Point variants of a minibinder against Methanosarcina translation initiation factor 1A

The starting design is a helical minibinder of 85 residues, and it cannot be placed on its target with any confidence. That target is translation initiation factor 1A from Methanosarcina. All structures and binding outcomes described here are computed predictions, not laboratory measurements.

Target sequence: MANYRSAVRKRQSGANRPVNPGDNPEVTRVRTPRKDRNEVLATVASLLGSKRVTLQCMDGVVRMGRIPGSKNKKMWIREGDIVIANPWEIQDSKADVIWKYTRPQVDWLERKGYLN

Starting binder sequence: NLFLPDDEIIRILQDKRNRRRYFRDTRRAARRASEADKRRILRQAIRVYERLENPEIVRDMFEFIGDLNDIMREGREREERAAAQ

Predicted complex (target, then binder):
């Protein structure tokens, strides 16, 4: 599975790719947030340490985000990164960061109007 | 006991070794618990979290609550898949 900087990442080109029906696997495909899974786009506003970040989510809510810290995956988050957040079920002021976009993917999102 | 009083949980959390054991045991119990009990466990953890003051314990509890949220989300997804069949 995606272990960042790994060969898996290169094959996935930015990790965690959405299903791409019929397209060439080498064509860059940018994951978009799924509303049916309560996913929202967010900007990382600040780093809080200990795998915590402040997220300015595009639904207008400011959330504290949890960065996954599993032994199998590391996610290097910087202030200003665009991410997909998944708000927690019982406490909407918290969310998991489940995807980080690369700069080319952010450019794609901007061109397609996801960030406006 | 899966549902200790909030004050007892807070006392357990004060010691790092006891806190780690409590988290491990509670995650294990939550995975086996009913969906209703998973929600009860998560609600209790959030309630306890709001009363914590020590920064180290707060950080550990935040990560633990995230783990409980994952467990509940995974359980719901399994039920949705089963219902769709």
């Amino acid at each position: 599975m995606a272990n960042y900087r790994s060969a898996v990442r290169k094959r996935q080109s930015g990790a965690n790719r959405p299903v791409n029906p019929g397209d060439n696997p080498e064509v860059t495909r940018v994951r978009t947030p799924r509303k049916d899974r309560n996913e929202v786009l967010a900007t990382v506003a600040s780093l809080l340490g200990s795998k915590r970040v402040t997220l300015q989510c595009m639904d207008g809510v400011v959330r504290m985000g949890r960065i996954p810290g599993s032994k199998n995956k590391k996610m290097w988050i910087r202030e200003g990164d665009i991410v997909i957040a998944n708000p927690w079920e019982i406490q909407d002021s918290k969310a998991d960061v489940i995807w980080k976009y690369t700069r080319p993917q952010v450019d794609w999102l901007e061109r397609k109007g996801y960030l406006n | 006991n899966l549902f200790l009083p909030d004050d007892e949980i807070i006392r357990i959390l004060q010691d790092k070794r006891n806190r780690r054991r409590y988290f491990r045991d509670t995650r294990r119990a939550a995975r086996r618990a009913s969906e209703a009990d998973k929600r009860r466990i998560l609600r209790q953890a959030i309630r306890v979290y709001e009363r914590l003051e020590n920064p180290e314990i707060v950080r550990d509890m935040f990560e633990f609550i995230g783990d409980l949220n994952d467990i509940m989300r995974e359980g719901r997804e399994r039920e949705e898949r089963a219902a769709a069949q």

Each variant carries one mutation in the binder and is compared with the template, meaning the best design up to that point. The starting design is the first template.

The binder with Arg59Asp is predicted to be a hit comparable to the template. The mutation replaces a long, positive side chain in helix 4 with a short, negative one. Neither design has a dependable position on the target, so the charge reversal cannot be interpreted through contacts.

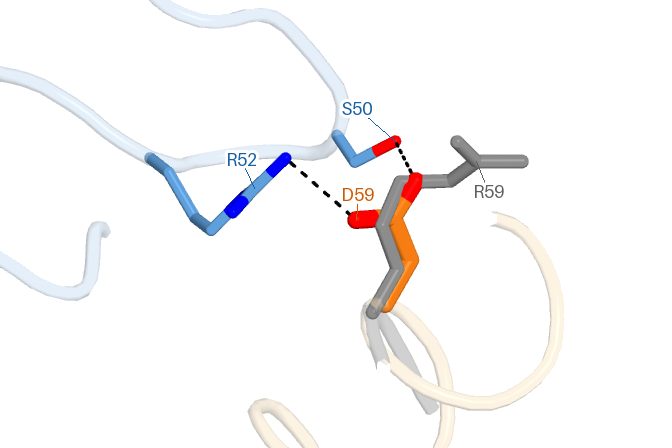
Binder mutation Arg59Asp, with the old side chain in gray, the new one in orange, and target residues Ser50 and Arg52 in blue. These views use one predicted model apiece and draw its polar contacts as dashes; a bond that most other predictions lack is treated as absent in the text.

With Gln44Asn, affinity for the target is expected to stay put. This helix 3 residue keeps its amide group and becomes one methylene shorter, a small chemical change. The placement of the binder is uncertain both before and after, and the template is kept.

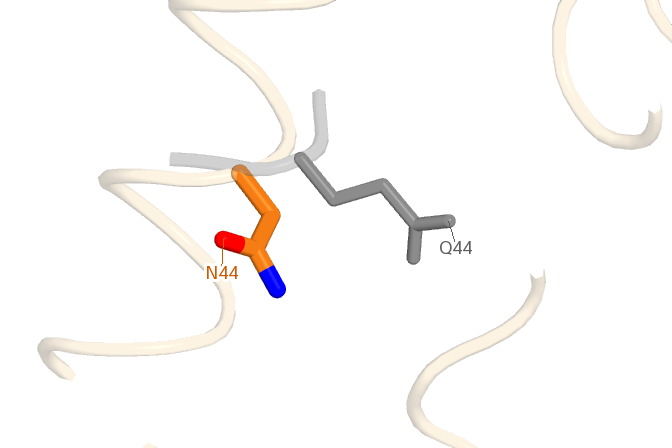
Binder mutation Gln44Asn, with no target residue near enough to be drawn.

Swapped into the template, Phe62Tyr impairs predicted binding. The mutation adds a hydroxyl to an aromatic ring in helix 4. The position may disfavor the extra polarity or length, but there is no reliable pose in which to check this.

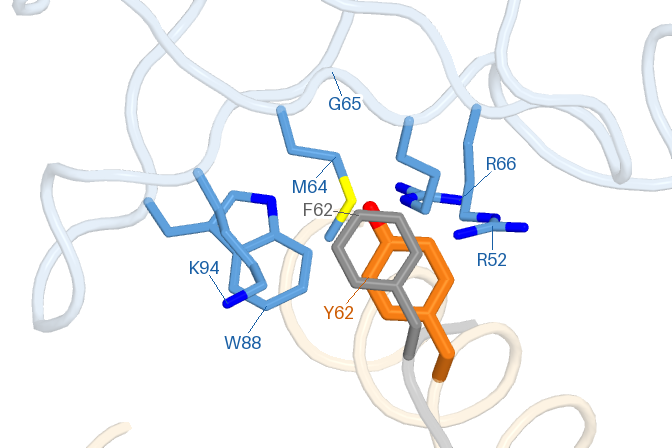
Binder mutation Phe62Tyr with target residues Arg52, Met64, Gly65, Arg66, Trp88 and Lys94.

The binder with Phe62Gln is modelled as a weaker hit than the template. A flexible, polar amide takes the place of the ring. The loss of nonpolar surface is a plausible cause, although neither complex is defined well enough to show what that surface would touch.

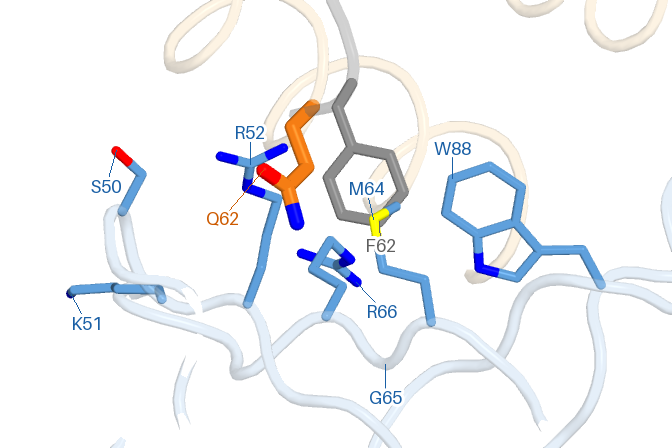
Binder mutation Phe62Gln with nearby target residues, including Arg52, Met64, Arg66 and Trp88.

In the case of Asn69Phe, affinity is predicted to decrease. A small helix 4 side chain that can donate and accept hydrogen bonds gives way to a bulky ring without polar groups. With the binding mode unresolved, the effects of size and polarity cannot be told apart, and Asn69 stays.

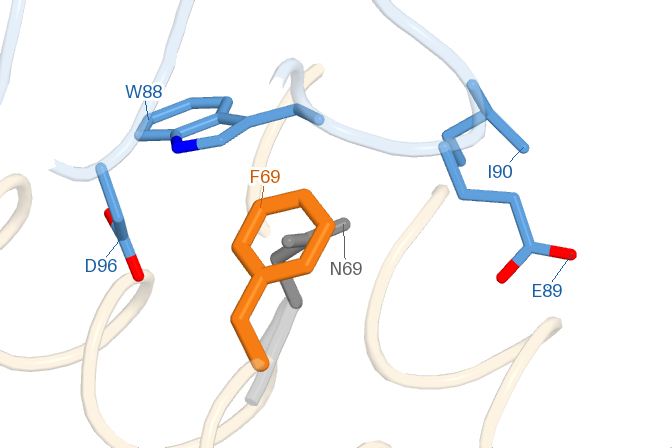
Binder mutation Asn69Phe with target residues Trp88, Glu89, Ile90 and Asp96.

Introduced into the template, Arg39Ile does not appreciably alter computed binding. Helix 3 loses a positive charge and gains a branched hydrocarbon. The binder still lacks a settled position on the target, and the mutation is not carried forward.

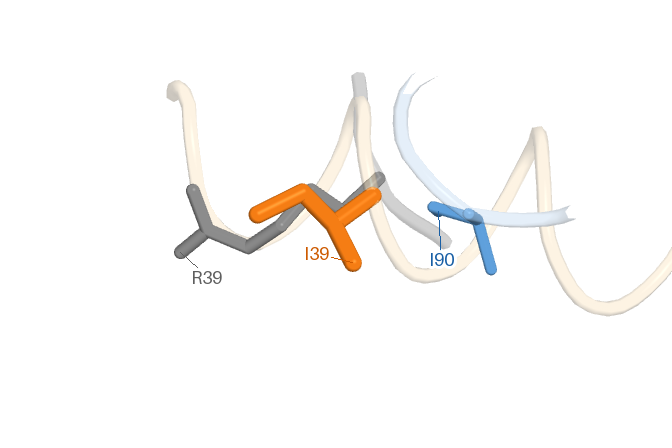
Binder mutation Arg39Ile beside target residue Ile90.

The Arg59Glu binder is predicted to be about as good a hit as the template. Glutamate reverses the charge as aspartate does, with one more methylene of reach. Neither acidic residue yields a trustworthy pose, which suggests that the charge at this position is not the main limitation of the starting design.

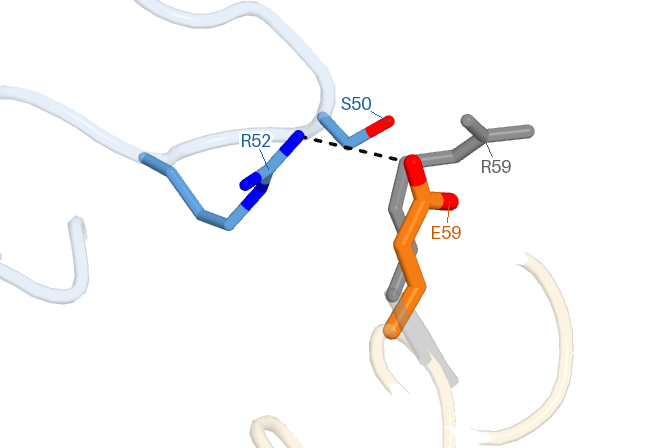
Binder mutation Arg59Glu with target residues Ser50 and Arg52.

With Phe62Val, affinity is expected to fall. No contacts can be assigned with confidence. Valine is nonpolar, but it is much smaller than phenylalanine and less suited to a helix, so hydrophobic character alone appears to be insufficient at position 62.

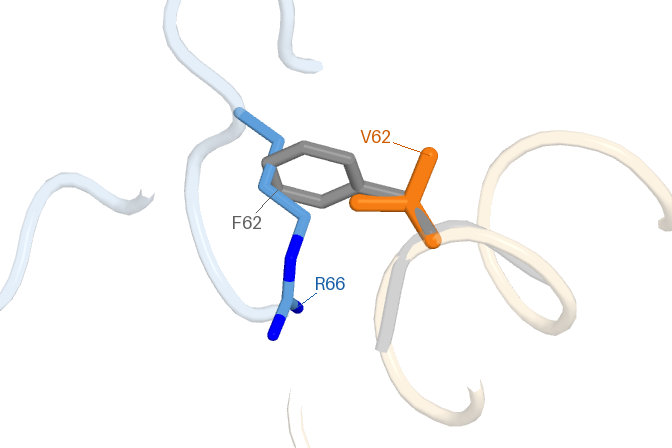
Binder mutation Phe62Val near target residue Arg66, with the old binder superimposed on the new pose.

Placed in the template, Gly66Asp weakens modelled binding. It puts a charged group at a helix 4 position that has no side chain in the template. Crowding or an unfavorable environment for the carboxylate could be responsible, but the uncertain poses do not settle the matter.

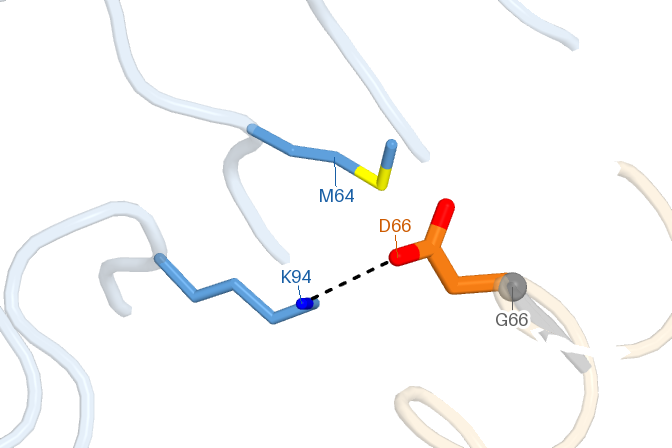
Binder mutation Gly66Asp near target residues Met64 and Lys94, with the old binder superimposed on the new pose.

The binder with Gly66Ala is predicted to be a weaker hit than the template. Alanine adds only a methyl group and usually stabilizes a helix relative to glycine. Together with the aspartate result, this suggests that position 66 has little room for a side chain, an inference made without a reliable pose.

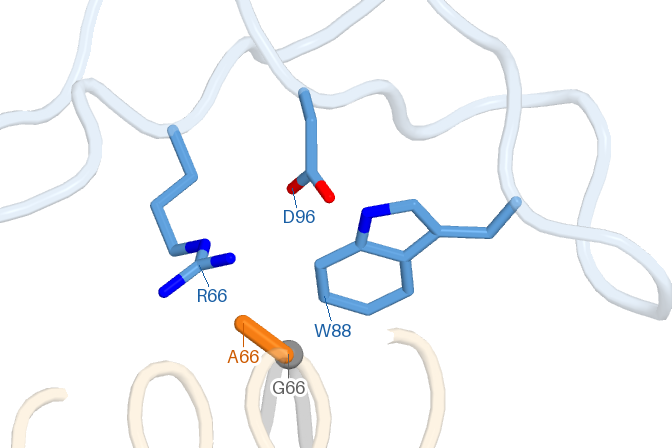
Binder mutation Gly66Ala with target residues Arg66, Trp88 and Asp96.

In the case of Met72Val, predicted affinity increases by a large margin. The binder now takes up a defined position, with Val72 of helix 4 resting against Glu89 in a target loop. The compact valine may let the helix approach this loop more closely than the long, flexible methionine does, although there are no dependable methionine contacts for comparison. This variant becomes the template.

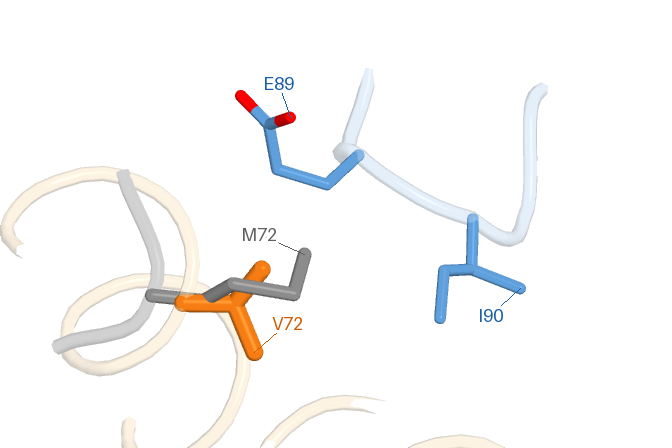
Binder mutation Met72Val with target residues Glu89 and Ile90.

Swapped into the template, Ile65Leu boosts predicted binding. Both residues lie against target Trp88 from helix 4, so the contact partner is unchanged and does not itself explain the gain. Leucine branches one carbon farther from the backbone, which generally suits a helix better and may also fit the indole ring more closely. Leu65 is carried forward with Val72.

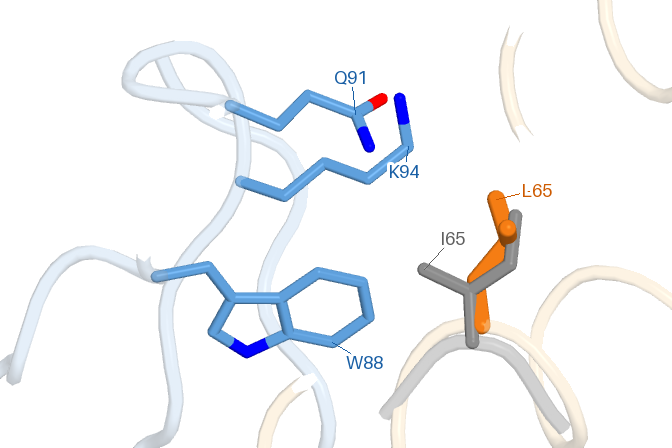
Binder mutation Ile65Leu with target residues Trp88, Gln91 and Lys94.

The binder with Tyr49Glu is modelled as a stronger hit than the template. Tyr49, in helix 3, simply leans on Lys94 of a target strand, whereas the glutamate forms a salt bridge with that lysine and a hydrogen bond to target Gln91. A carboxylate probably complements this polar, positive spot better than an aromatic ring does. Elsewhere, binder Arg59 comes into contact with target Arg52, bringing two positive charges close together. Glu49 joins the template.

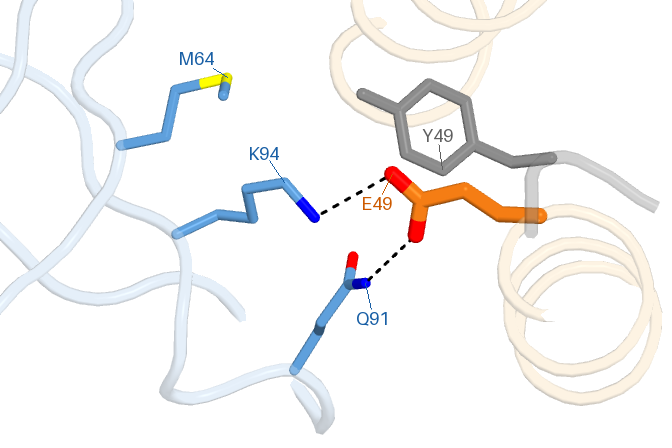
Binder mutation Tyr49Glu with target residues Met64, Gln91 and Lys94.

With Arg39Trp, affinity is expected to decrease. The arginine touches target Ile90, and the tryptophan reaches both Ile90 and Glu89. However, binder Arg43 loses its contact with Ile90, and binder Arg73 loses its contact with Glu89. The rigid indole may gain its own contacts at the expense of the wider fit around the target loop. The template keeps Arg39.

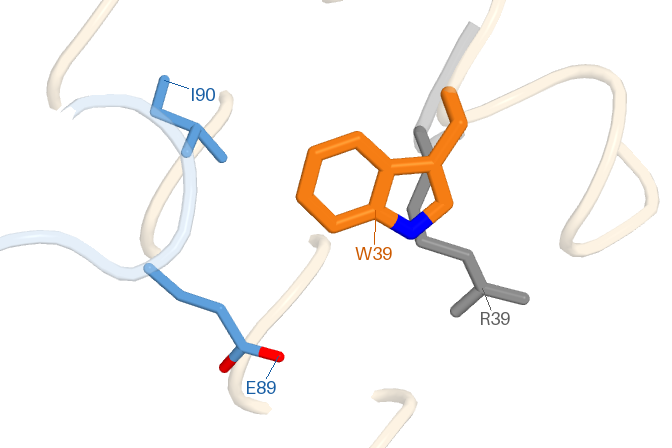
Binder mutation Arg39Trp with target residues Glu89 and Ile90.

Introduced into the template, Ile46Asn leaves computed binding about the same. Ile46 in helix 3 sits against target Ile90 and Gln91, which the asparagine only grazes, and binder Arg39 and Arg43 also lose touch with Ile90. In exchange, binder Leu65 and Asn69 close onto Ile90, Asn69 forms a hydrogen bond to its backbone, and the charges of binder Arg59 and target Arg52 are no longer close. These gains and losses appear to cancel, and Ile46 is retained.

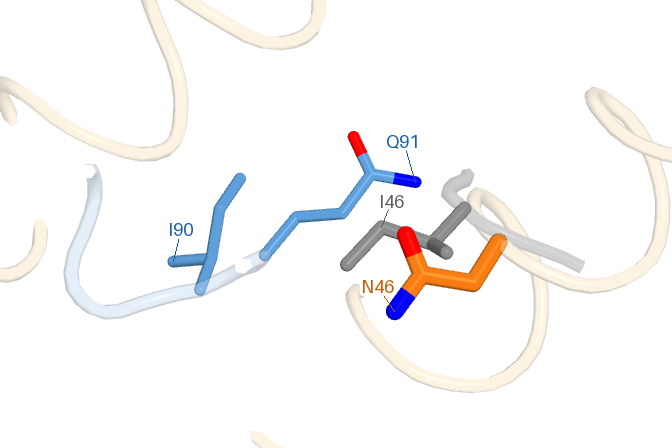
Binder mutation Ile46Asn with target residues Ile90 and Gln91.

The binder with Phe62His is predicted to be a far weaker hit than the template. Phe62 nestles among target Arg52, Met64, Arg66 and Lys94, all on strands, and the loop residue Trp88. Histidine keeps most of these partners but loses Arg66, and binder Arg59 no longer rests on target Arg52. The penalty is large for so modest a change in contacts. A likely reason is that the smaller, more polar imidazole is a poor match for a site lined by methionine, tryptophan and the aliphatic stems of basic residues.

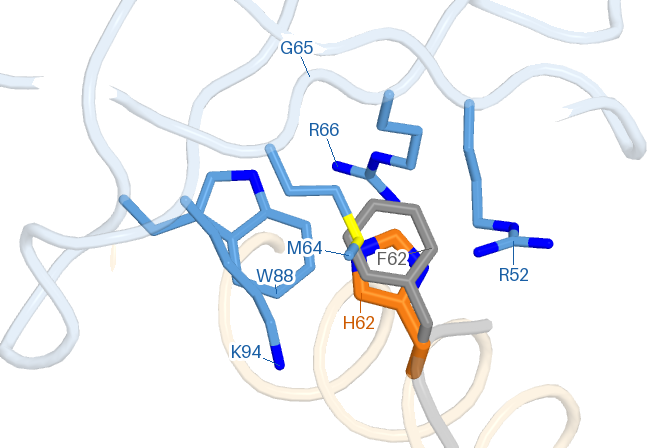
Binder mutation Phe62His with target residues Arg52, Met64, Gly65, Arg66, Trp88 and Lys94.

In the case of Leu42Ala, affinity is predicted to increase. Both side chains touch target Ile90 from helix 3, and the differences arise around them. Binder Arg39 shifts from Ile90 to target Glu89, where it forms a salt bridge, and binder Asn69 gains a hydrogen bond to the Ile90 backbone. Binder Arg43 leaves Ile90, and the hydrogen bond from binder Glu49 to target Gln91 is lost. The smaller alanine may allow the target loop to settle more favorably between helices 3 and 4. Ala42 is adopted into the template.

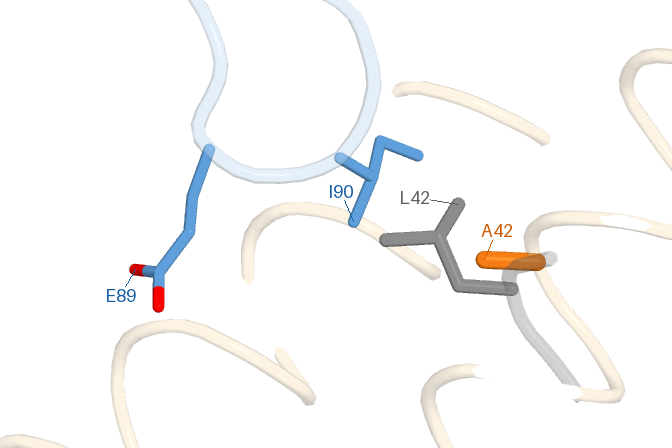
Binder mutation Leu42Ala with target residues Glu89 and Ile90.

Swapped into the template, Arg73Asn makes no clear difference to predicted binding. Either residue at this helix 4 position only brushes target Glu89, consistent with a peripheral role. Binder Arg76 no longer lies against Glu89 in the variant, at no evident cost. The template is unchanged.

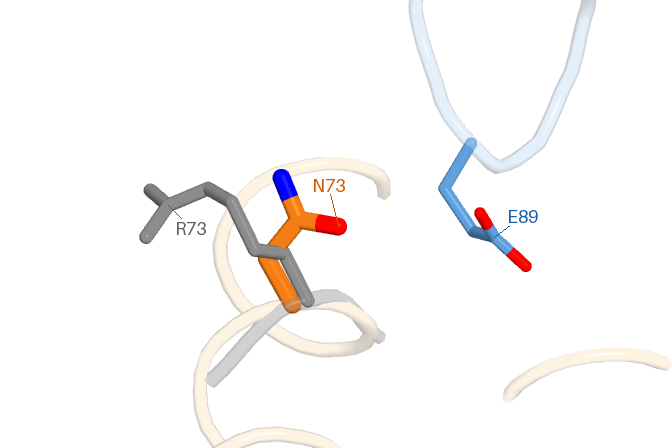
Binder mutation Arg73Asn beside target residue Glu89.

The best design overall combines Leu42Ala, Tyr49Glu, Ile65Leu and Met72Val. It is predicted to bind far better than the starting design, and its interface, formed by helices 3 and 4, is modelled with confidence.

Final binder sequence: NLFLPDDEIIRILQDKRNRRRYFRDTRRAARRASEADKRRIARQAIRVEERLENPEIVRDMFEFLGDLNDIVREGREREERAAAQ

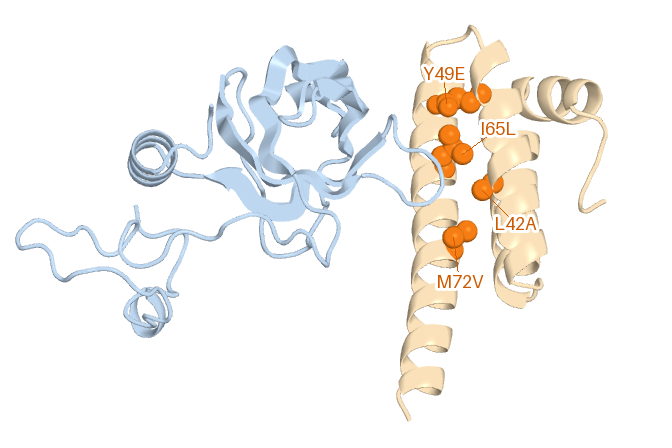
The whole final complex, with the target in pale blue, the binder in pale orange, and the side chains that differ from the starting design as orange spheres.

On this target, the predictions favor a binder that covers the strand surface around Met64 while holding the loop from Trp88 to Gln91 between two helices. The strand surface calls for phenylalanine at binder position 62, where tyrosine, glutamine, valine and histidine all fare worse. One helical turn away, glycine is preferred at position 66, and its backbone forms a hydrogen bond to target Arg66.

Around the target loop, the predictions favor nonpolar side chains of small to moderate size: leucine at binder position 65 against Trp88, alanine at 42 against Ile90, and valine at 72 against Glu89 and Ile90. Of these, the valine brings the largest predicted gain. Binder Ile46 also lies on the loop, though asparagine is tolerated there. Binder Asn69 contacts Trp88 and Ile90 and forms hydrogen bonds to the backbone of Glu89 and Ile90, a role suited to a small amide.

Complementary charges surround these contacts. Glutamate at binder position 49, paired with target Lys94, has direct support from a single mutation. The final model also shows salt bridges from binder Asp70 to target Arg66 and from binder Arg39 and Arg76 to target Glu89, although their individual contributions are not isolated. Like charges remain close between binder Arg59 and target Arg52, and between binder Asp70 and target Asp96. Acidic residues at position 59 are tested only in a design without a defined pose, so their value in the final interface is unknown.

The predictions argue against replacing binder Phe62, adding a side chain at position 66, or placing a bulky aromatic residue at position 39 or 69, where the binder meets the target loop.